# Loop replacements in a nanobody against a head-tail adaptor protein

The target is a head-tail adaptor protein from Nitrobacteraceae. The site considered here consists mostly of β-strands and mixes aliphatic, polar and charged side chains.

Target sequence: MIDPGRLNTRLTLETPVESGDGQGGVVRSFAPQNVVWAQLAPRAAREGVTADADGAVLRITITLRGGVALTRAHRLVDGARIYRIIAWRERDHGALIEIDAELHQSPSS

Starting nanobody (VHH): EVQLVESGGGLVQPGGSLTLSCAASGFISSILAMAWYRQAPGKKRELVAGVDNLGDTAYMDSVKGRFTISRDNAKNSVYLQMNSLRAEDTAVYYCAALVRRSPELAREYWGQGTLVTVSS

Computed backbone of the complex, before any changes:
């Protein structure tokens, strides 16, 4: 059971969108959809299925209140920190969503 | 196709009030969020206020306490009550709607804008 007082981190849920580029094409980007309050908890390190040549990708568990529809195309952001959604599950009969995420600090996203 | 129509702009004195309205029409399956943006000459368009489909709101710092956004989901409409207007609020105000088009994709729709001028 999650401690409700630990949903204290403000994140923005972003959805992919397409916009015109002014030249007849489209640009794919993200637009803010919702502000959410979340608990962020680091996950224990897990070895990859392959030899790890990278090691900069942090795994984190993000817990939100339910009522927000997620897809694998969504992301959560906090300034320059981008949390990519790997998987999620409902908990407490849909009252909570627990998200397996990767933290990426990408300057070009 | 979705169309957004803004209304309520105009000339107002400092300290005055205006209410902006925006109605979405056309094929609307699900509006995820609606927002007001503004753009003053020579500046980037900036988010003024937004409201999502759960009723949660967000405001830029300079308008907190002066502006109130509200949404009528039955009418697919959003309103911006602007009080205590200042010269720096002068801008073209744009309504935007974020509409679900598929499980994995949304689309932003924009109105043509309504001019708000705050001057004595």
């Amino acid at each position: 059971m999650i401690d409700p007082g630990r949903l204290n981190t403000r994140l923005t849920l972003e959805t992919p969108v397409e916009s015109g580029d002014g030249q007849g094409g489209v640009v794919r980007s993200f637009a803010p959809q919702n502000v959410v309050w979340a608990q962020l908890a680091p996950r224990a390190a897990r070895e990859g299925v392959t030899a790890d040549a990278d090691g900069a990708v942090l795994r984190i568990t993000i817990t939100l209140r339910g009522g927000v529809a997620l897809t694998r195309a969504h992301r959560l952001v906090d300034g320059a920190r981008i949390y990519r959604i790997i998987a999620w599950r409902e908990r407490d009969h849909g009252a909570l969503i627990e998200i397996d995420a990767e933290l990426h600090q990408s300057p070009s996203s | 196709e979705v169309q957004l129509v803004e209304s309520g702009g105009g000339l107002v004195q400092p300290g005055g009030s205006l209410t902006l309205s925006c109605a979405a029409s056309g094929f609307i399956s699900s509006i995820l969020a609606m927002a007001w943006y503004r753009q003053a000459p020579g500046k980037k368009r900036e988010l003024v206020a937004g409201v999502d489909n759960l009723g949660d709101t967000a405001y830029m710092d300079s308008v907190k306490g002066r502006f109130t956004i509200s949404r009528d989901n039955a009418k697919n409409s959003v309103y911006l009550q602007m009080n205590s207007l200042r010269a720096e609020d002068t801008a073209v105000y744009y309504c935007a709607a974020l509409v679900r088009r598929s499980p994995e994709l949304a689309r932003e729709y924009w109105g043509q804008g309504t001019l708000v001028t705050v001057s004595s």

All structures and outcomes are computational predictions that have not been tested experimentally. Numbering runs sequentially along each chain, without an antibody scheme, and residues belong to the binder unless marked as the target's. Each step modifies the best design so far, called the working design.

## The CDR3 loop

Step 1 introduces R100L and E108N. The starting design has no reliable pose, so its residues have no assignable contacts. Scoring against the target places the variant below the working design in predicted binding. Removing these opposite charges yields no dependable pose that could explain why.

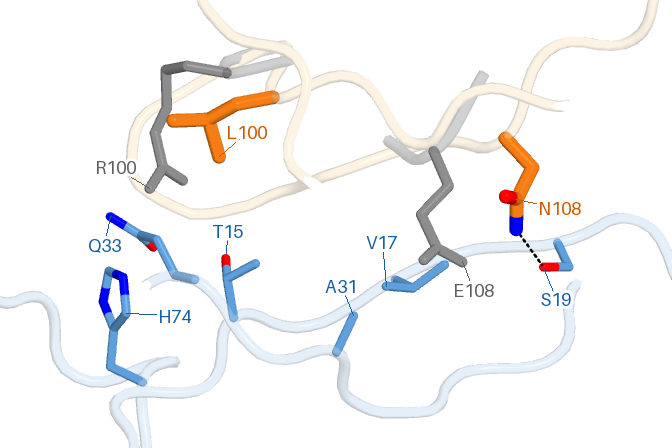
R100L and E108N near target Val17, Ala31 and Gln33, with old side chains gray, new ones orange and target residues blue. Each close-up shows one of several predicted models, with close polar atoms joined by dashes; the text follows the consensus of the predictions, so the two can differ.

Step 2 makes a small residue and an acidic one aromatic, through A106F and E108F: predicted binding deteriorates versus the working design. The added hydrophobic surface does not settle the pose.

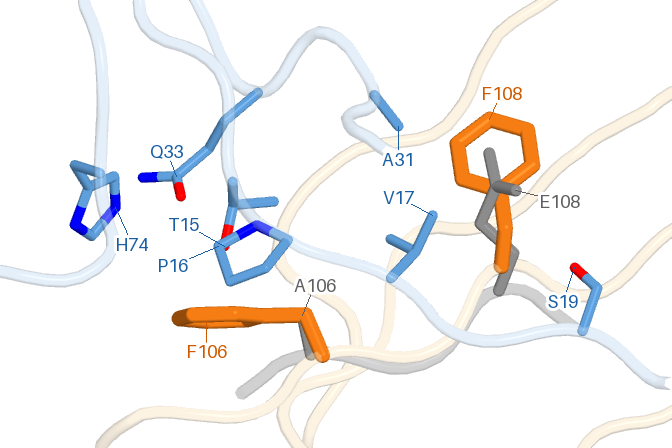
A106F and E108F with target Thr15, Pro16, Val17 and Ser19.

Step 3 exchanges leucines for long, cationic side chains. Here L98R and L105R lower predicted binding, and the binder's placement remains uncertain.

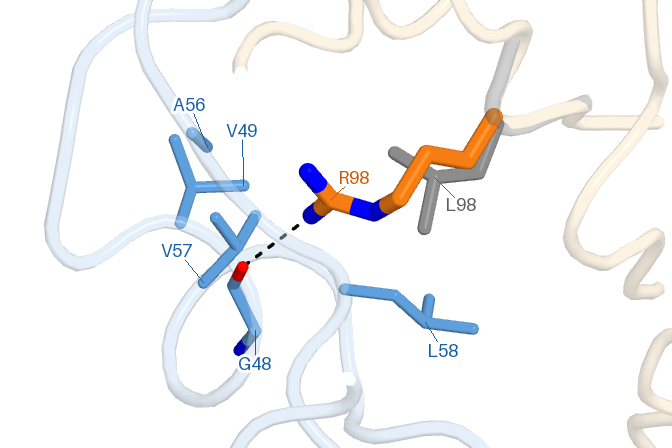
L98R with target Val49, Val57 and Leu58, the old binder superposed on the new pose.

## CDR1, CDR2 and their neighbors

Step 4 adds a hydroxyl to CDR1 with A33S and an aromatic ring to CDR2 with D52F. The prediction places the pair about level with the working design. No defined interface emerges, and neither replacement is kept.

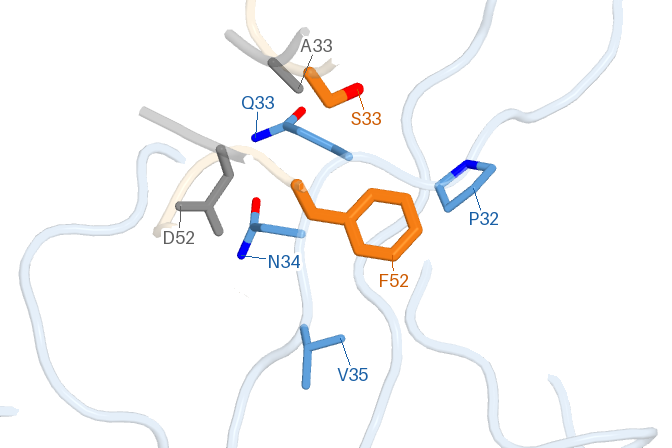
A33S and D52F with target Pro32, Gln33, Asn34 and Val35.

Step 5 makes CDR1 more polar with L32T and CDR2 more hydrophobic with D56F: modelled binding weakens. The pose is too uncertain to suggest a cause.

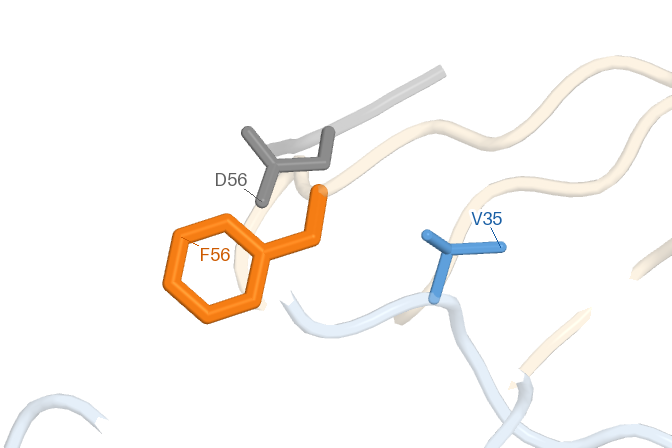
D56F with target Val35.

Step 6 combines L54Y in CDR2 with A106F in CDR3. Here the aromatic replacements lower expected binding, again without a trustworthy pose.

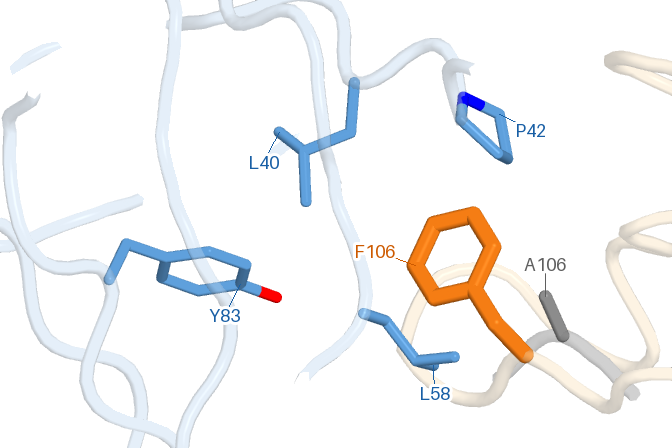
A106F with target Leu40, Pro42, Leu58 and Tyr83, the old binder superposed on the new pose.

## The C-terminal side of CDR3

Step 7 restricts the backbone with L105P and trades a positive charge for a ring with R107Y. The variant is predicted to fall below the working design, which is still the starting sequence. Its contacts cannot be assigned.

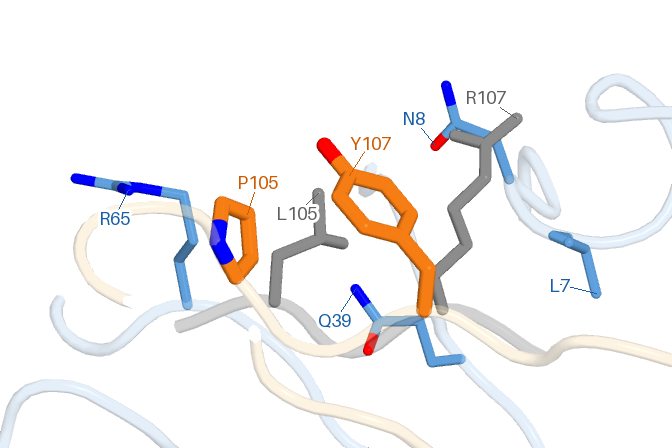
L105P and R107Y with target Leu7, Asn8, Gln39 and Arg65, the old binder superposed on the new pose.

Step 8 introduces a β-branched side chain with A106V and a neutral amide with E108Q: predicted binding improves, and both enter the working design. The binder now adopts a defined pose, in which Val106 and Gln108 each lie against target Val17 and form main-chain hydrogen bonds with the backbone of target Glu18.

This resembles pairing between strands. Valine favors an extended backbone, and glutamine may avoid repulsion from target Glu18 while retaining glutamate's length. Neither contribution is isolated, and losing the charge at 108 is no guarantee, as steps 1 and 2 show.

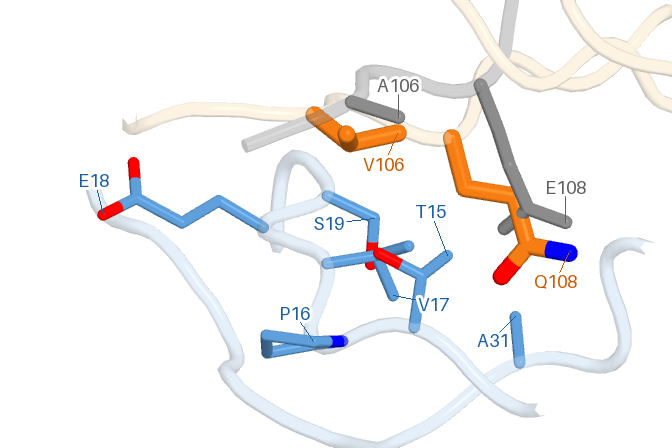
A106V and E108Q with target Thr15, Val17, Glu18 and Ser19.

## The loops facing the target strands

Step 9 applies D52T and Q108K. Asp52 touches and hydrogen-bonds to target Asn34, while Gln108 runs along target Val17 and Glu18. Here the pair sharply lowers predicted binding, and the defined pose is lost. Threonine may not reproduce the aspartate's hydrogen bond, or lysine's charge may be poorly accommodated beside target Val17.

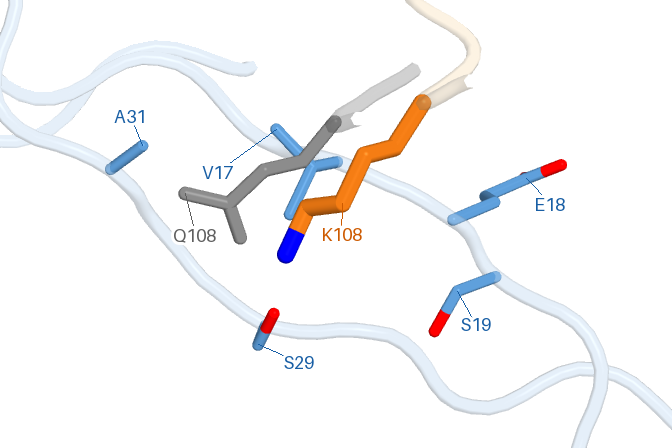
Q108K with target Val17, Glu18 and Ser19.

Step 10 makes L54T and R107Y, at residues that only graze target Asn34 and Glu18, respectively. Scoring places the variant far below the working design in predicted binding, with no reliable pose. Such light contacts do not readily explain the drop, although Arg107 may offer longer-range attraction to the target glutamate.

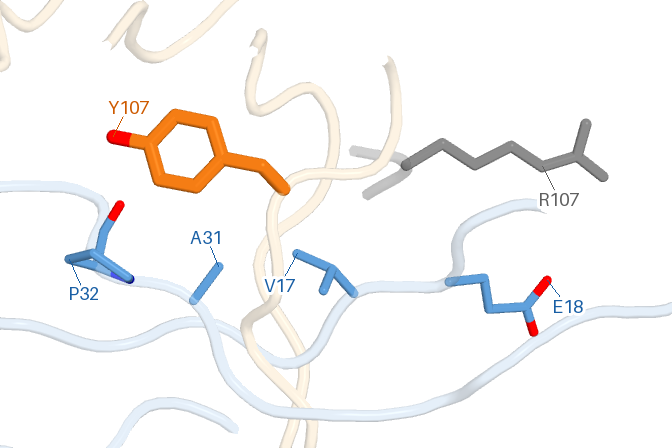
R107Y with target Val17, Glu18, Ala31 and Pro32, the variant superposed on the earlier pose.

Step 11 introduces L32R and D56E, where Leu32 rests against target Gln33 and Asp56 brushes target Val35. Modelled binding deteriorates greatly, and the pose becomes uncertain. A flexible, charged arginine may substitute poorly for leucine's compact packing, though the longer acid at 56 could also contribute.

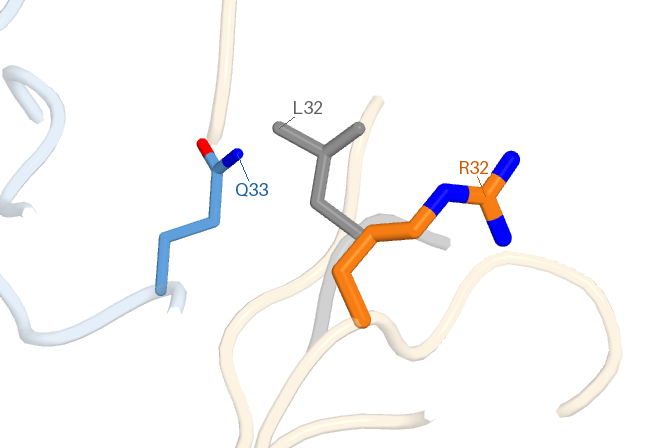
L32R with target Gln33.

Step 12 enlarges the residues paired with target Val17 and Glu18, through V106M and Q108Y. Here expected binding falls steeply, and no dependable pose remains. Although the hydrogen bonds involve only main-chain atoms, bulkier side chains could keep the backbones too far apart to form them.

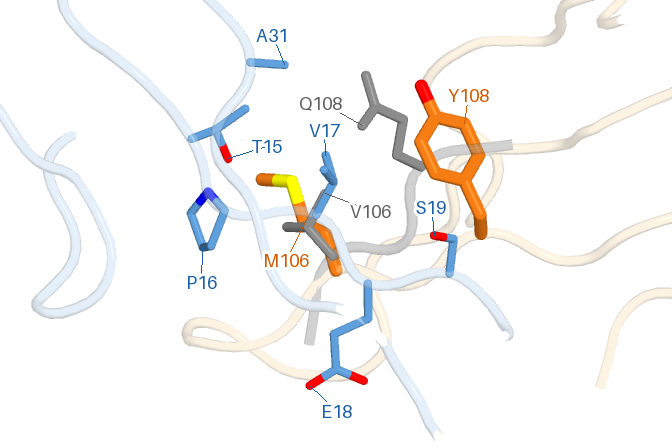
V106M and Q108Y with target Thr15, Val17, Glu18 and Ser19.

Step 13 pairs D56A with L98H. Asp56 makes marginal contact with target Val35, whereas Leu98 sits against target Ala31 and Gln33. The prediction puts this variant far below the working design, with its placement unresolved. A polar imidazole may suit the surface around target Ala31 less well than an aliphatic group, but the loss of Asp56 cannot be discounted.

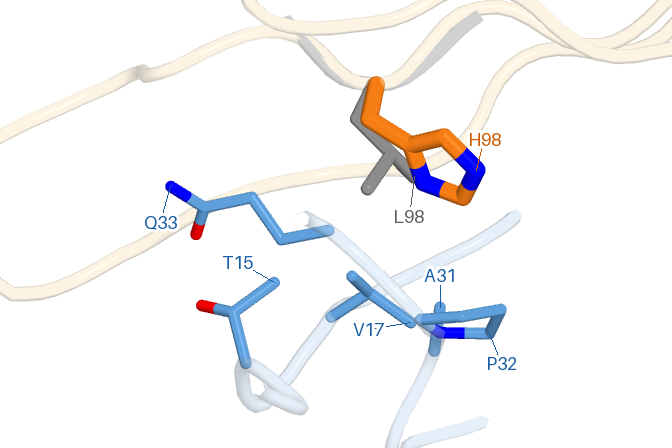
L98H with target Ala31, Pro32 and Gln33, the variant superposed on the earlier pose.

Step 14 makes D52N and L54T beside target Asn34, which Asp52 hydrogen-bonds and Leu54 scarcely reaches: computed binding deteriorates. The pose is again undefined. Asparagine keeps aspartate's shape but loses its charge and turns an acceptor into a donor, which may matter here. L54T, shared with step 10, could equally be responsible.

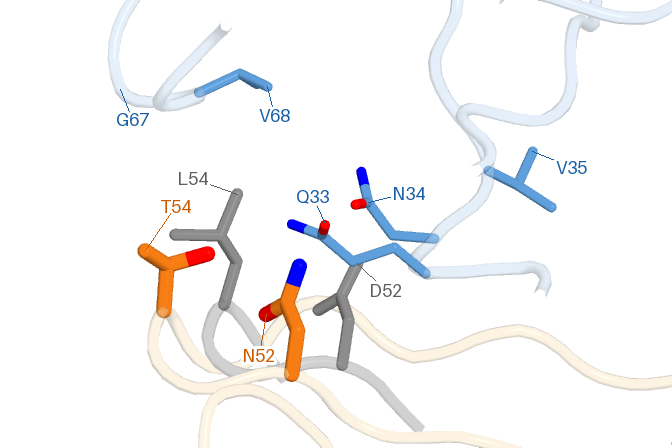
D52N and L54T with target Gln33, Asn34 and Val35.

## The flanks of CDR2 and CDR3

Step 15 applies G50A and L98V to the working design from step 8. Gly50 has no persistent target contact, and Leu98 lies against target Ala31 and Gln33. Here the replacements greatly raise predicted binding, and both are carried forward.

Ala50 now meets target Pro32, while Val98 lightly contacts target Thr15, Val17, Ala31 and Pro32. Asp52 exchanges its hydrogen bond to target Asn34 for one to the backbone of target Val35, and Asp56 settles against that valine. Adding a methyl group at one position and trimming another plausibly lets CDR2 seat more closely, although the effects are not separated.

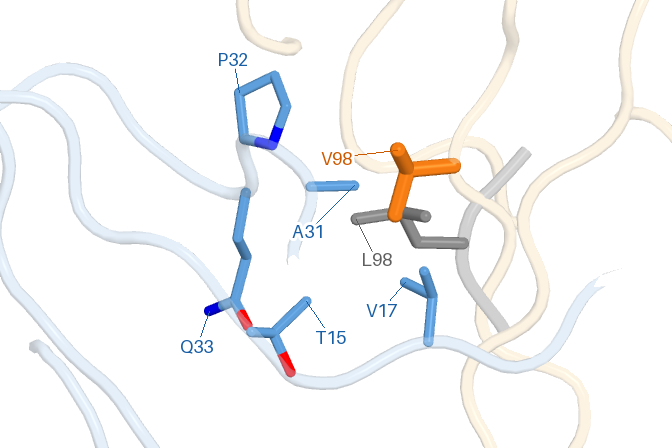
L98V with target Thr15, Val17, Ala31 and Pro32.

Step 16 restores starting residues through A50G and Q108E. Ala50 contacts target Pro32, and Gln108 adds a backbone hydrogen bond with target Ser19 to its contacts with target Val17 and Glu18. Scoring places the variant far below the working design in predicted binding, without a reliable pose. Loss of the methyl group, a negative charge near target Glu18, or both may account for this.

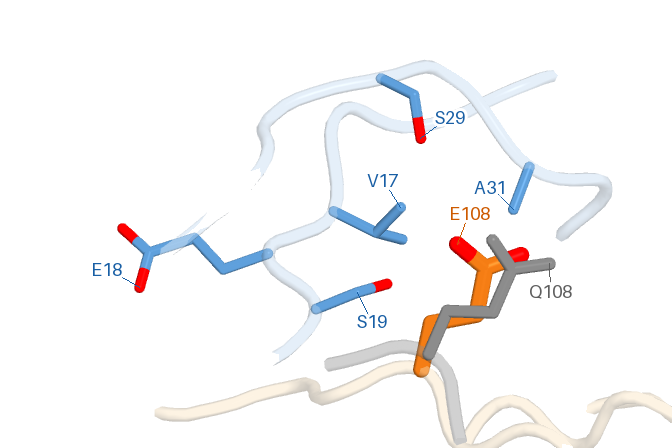
Q108E with target Val17, Glu18 and Ser19, the variant superposed on the earlier pose.

Step 17 introduces L54G and A58W. Leu54 now lacks any steady contact, and Ala58 only skims target Arg10, Thr12 and Val35. Predicted binding improves over the working design, and both replacements are retained.

Trp58 spreads across target Arg10, Leu11, Thr12, Val35, Asp78 and Gly79, and hydrogen-bonds to that aspartate. A broad indole with an NH donor suits such a mixed surface. Because Gly54 makes no lasting contact, tryptophan is the likelier source of the gain, though glycine could help by relaxing the loop.

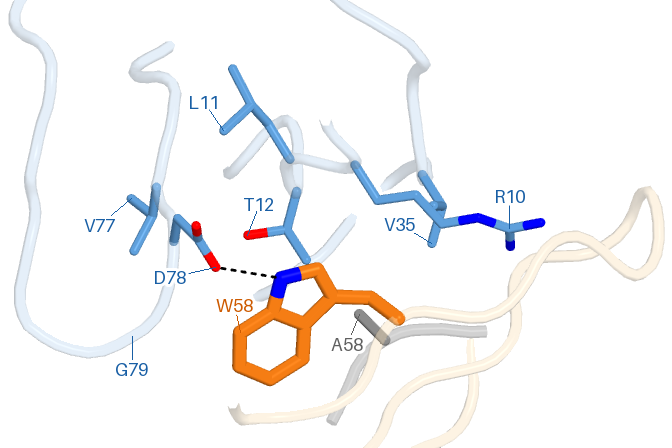
A58W with target Arg10, Leu11, Thr12, Val35, Asp78 and Gly79.

## The assembled interface

The best design is that of step 17, carrying G50A, L54G, A58W, L98V, A106V and E108Q. Its interface is modelled with confidence, and its predicted binding is far better than at the start.

Final sequence: EVQLVESGGGLVQPGGSLTLSCAASGFISSILAMAWYRQAPGKKRELVAAVDNGGDTWYMDSVKGRFTISRDNAKNSVYLQMNSLRAEDTAVYYCAAVVRRSPELVRQYWGQGTLVTVSS

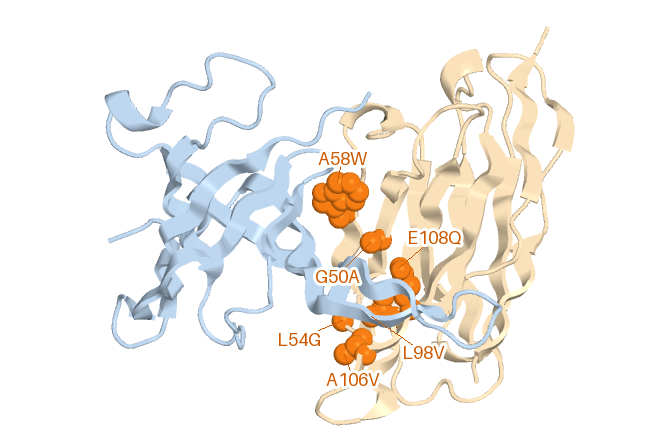
The final complex, with the target pale blue, the binder pale orange and side chains that differ from the start as orange spheres.

The predictions favor a CDR3 that pairs its backbone with target Glu18, with a compact β-branched residue at 106 and a neutral glutamine at 108 against target Val17. They also favor small aliphatic side chains at 50 and 98 around target Pro32, and a large aromatic donor at 58 reaching target Asp78.

Unchanged residues complete the modelled interface. Leu32, Leu47 and Leu105 contact target Gln33, Pro32 and Glu18, respectively, while Asp52 and Asp56 engage target Val35. Thr57 hydrogen-bonds to target Arg10, and Asp61 forms a salt bridge with target Arg81 despite lying near the like-charged target Asp78.

Because every replacement comes with a partner, the cautions are provisional. The predictions disfavor variants with bulky residues at 106 and 108, either charge at 108, arginine or histidine at 98, polar residues at 32, threonine at 54 or tyrosine at 107, as well as those that give up Asp52 once it is engaged with the target.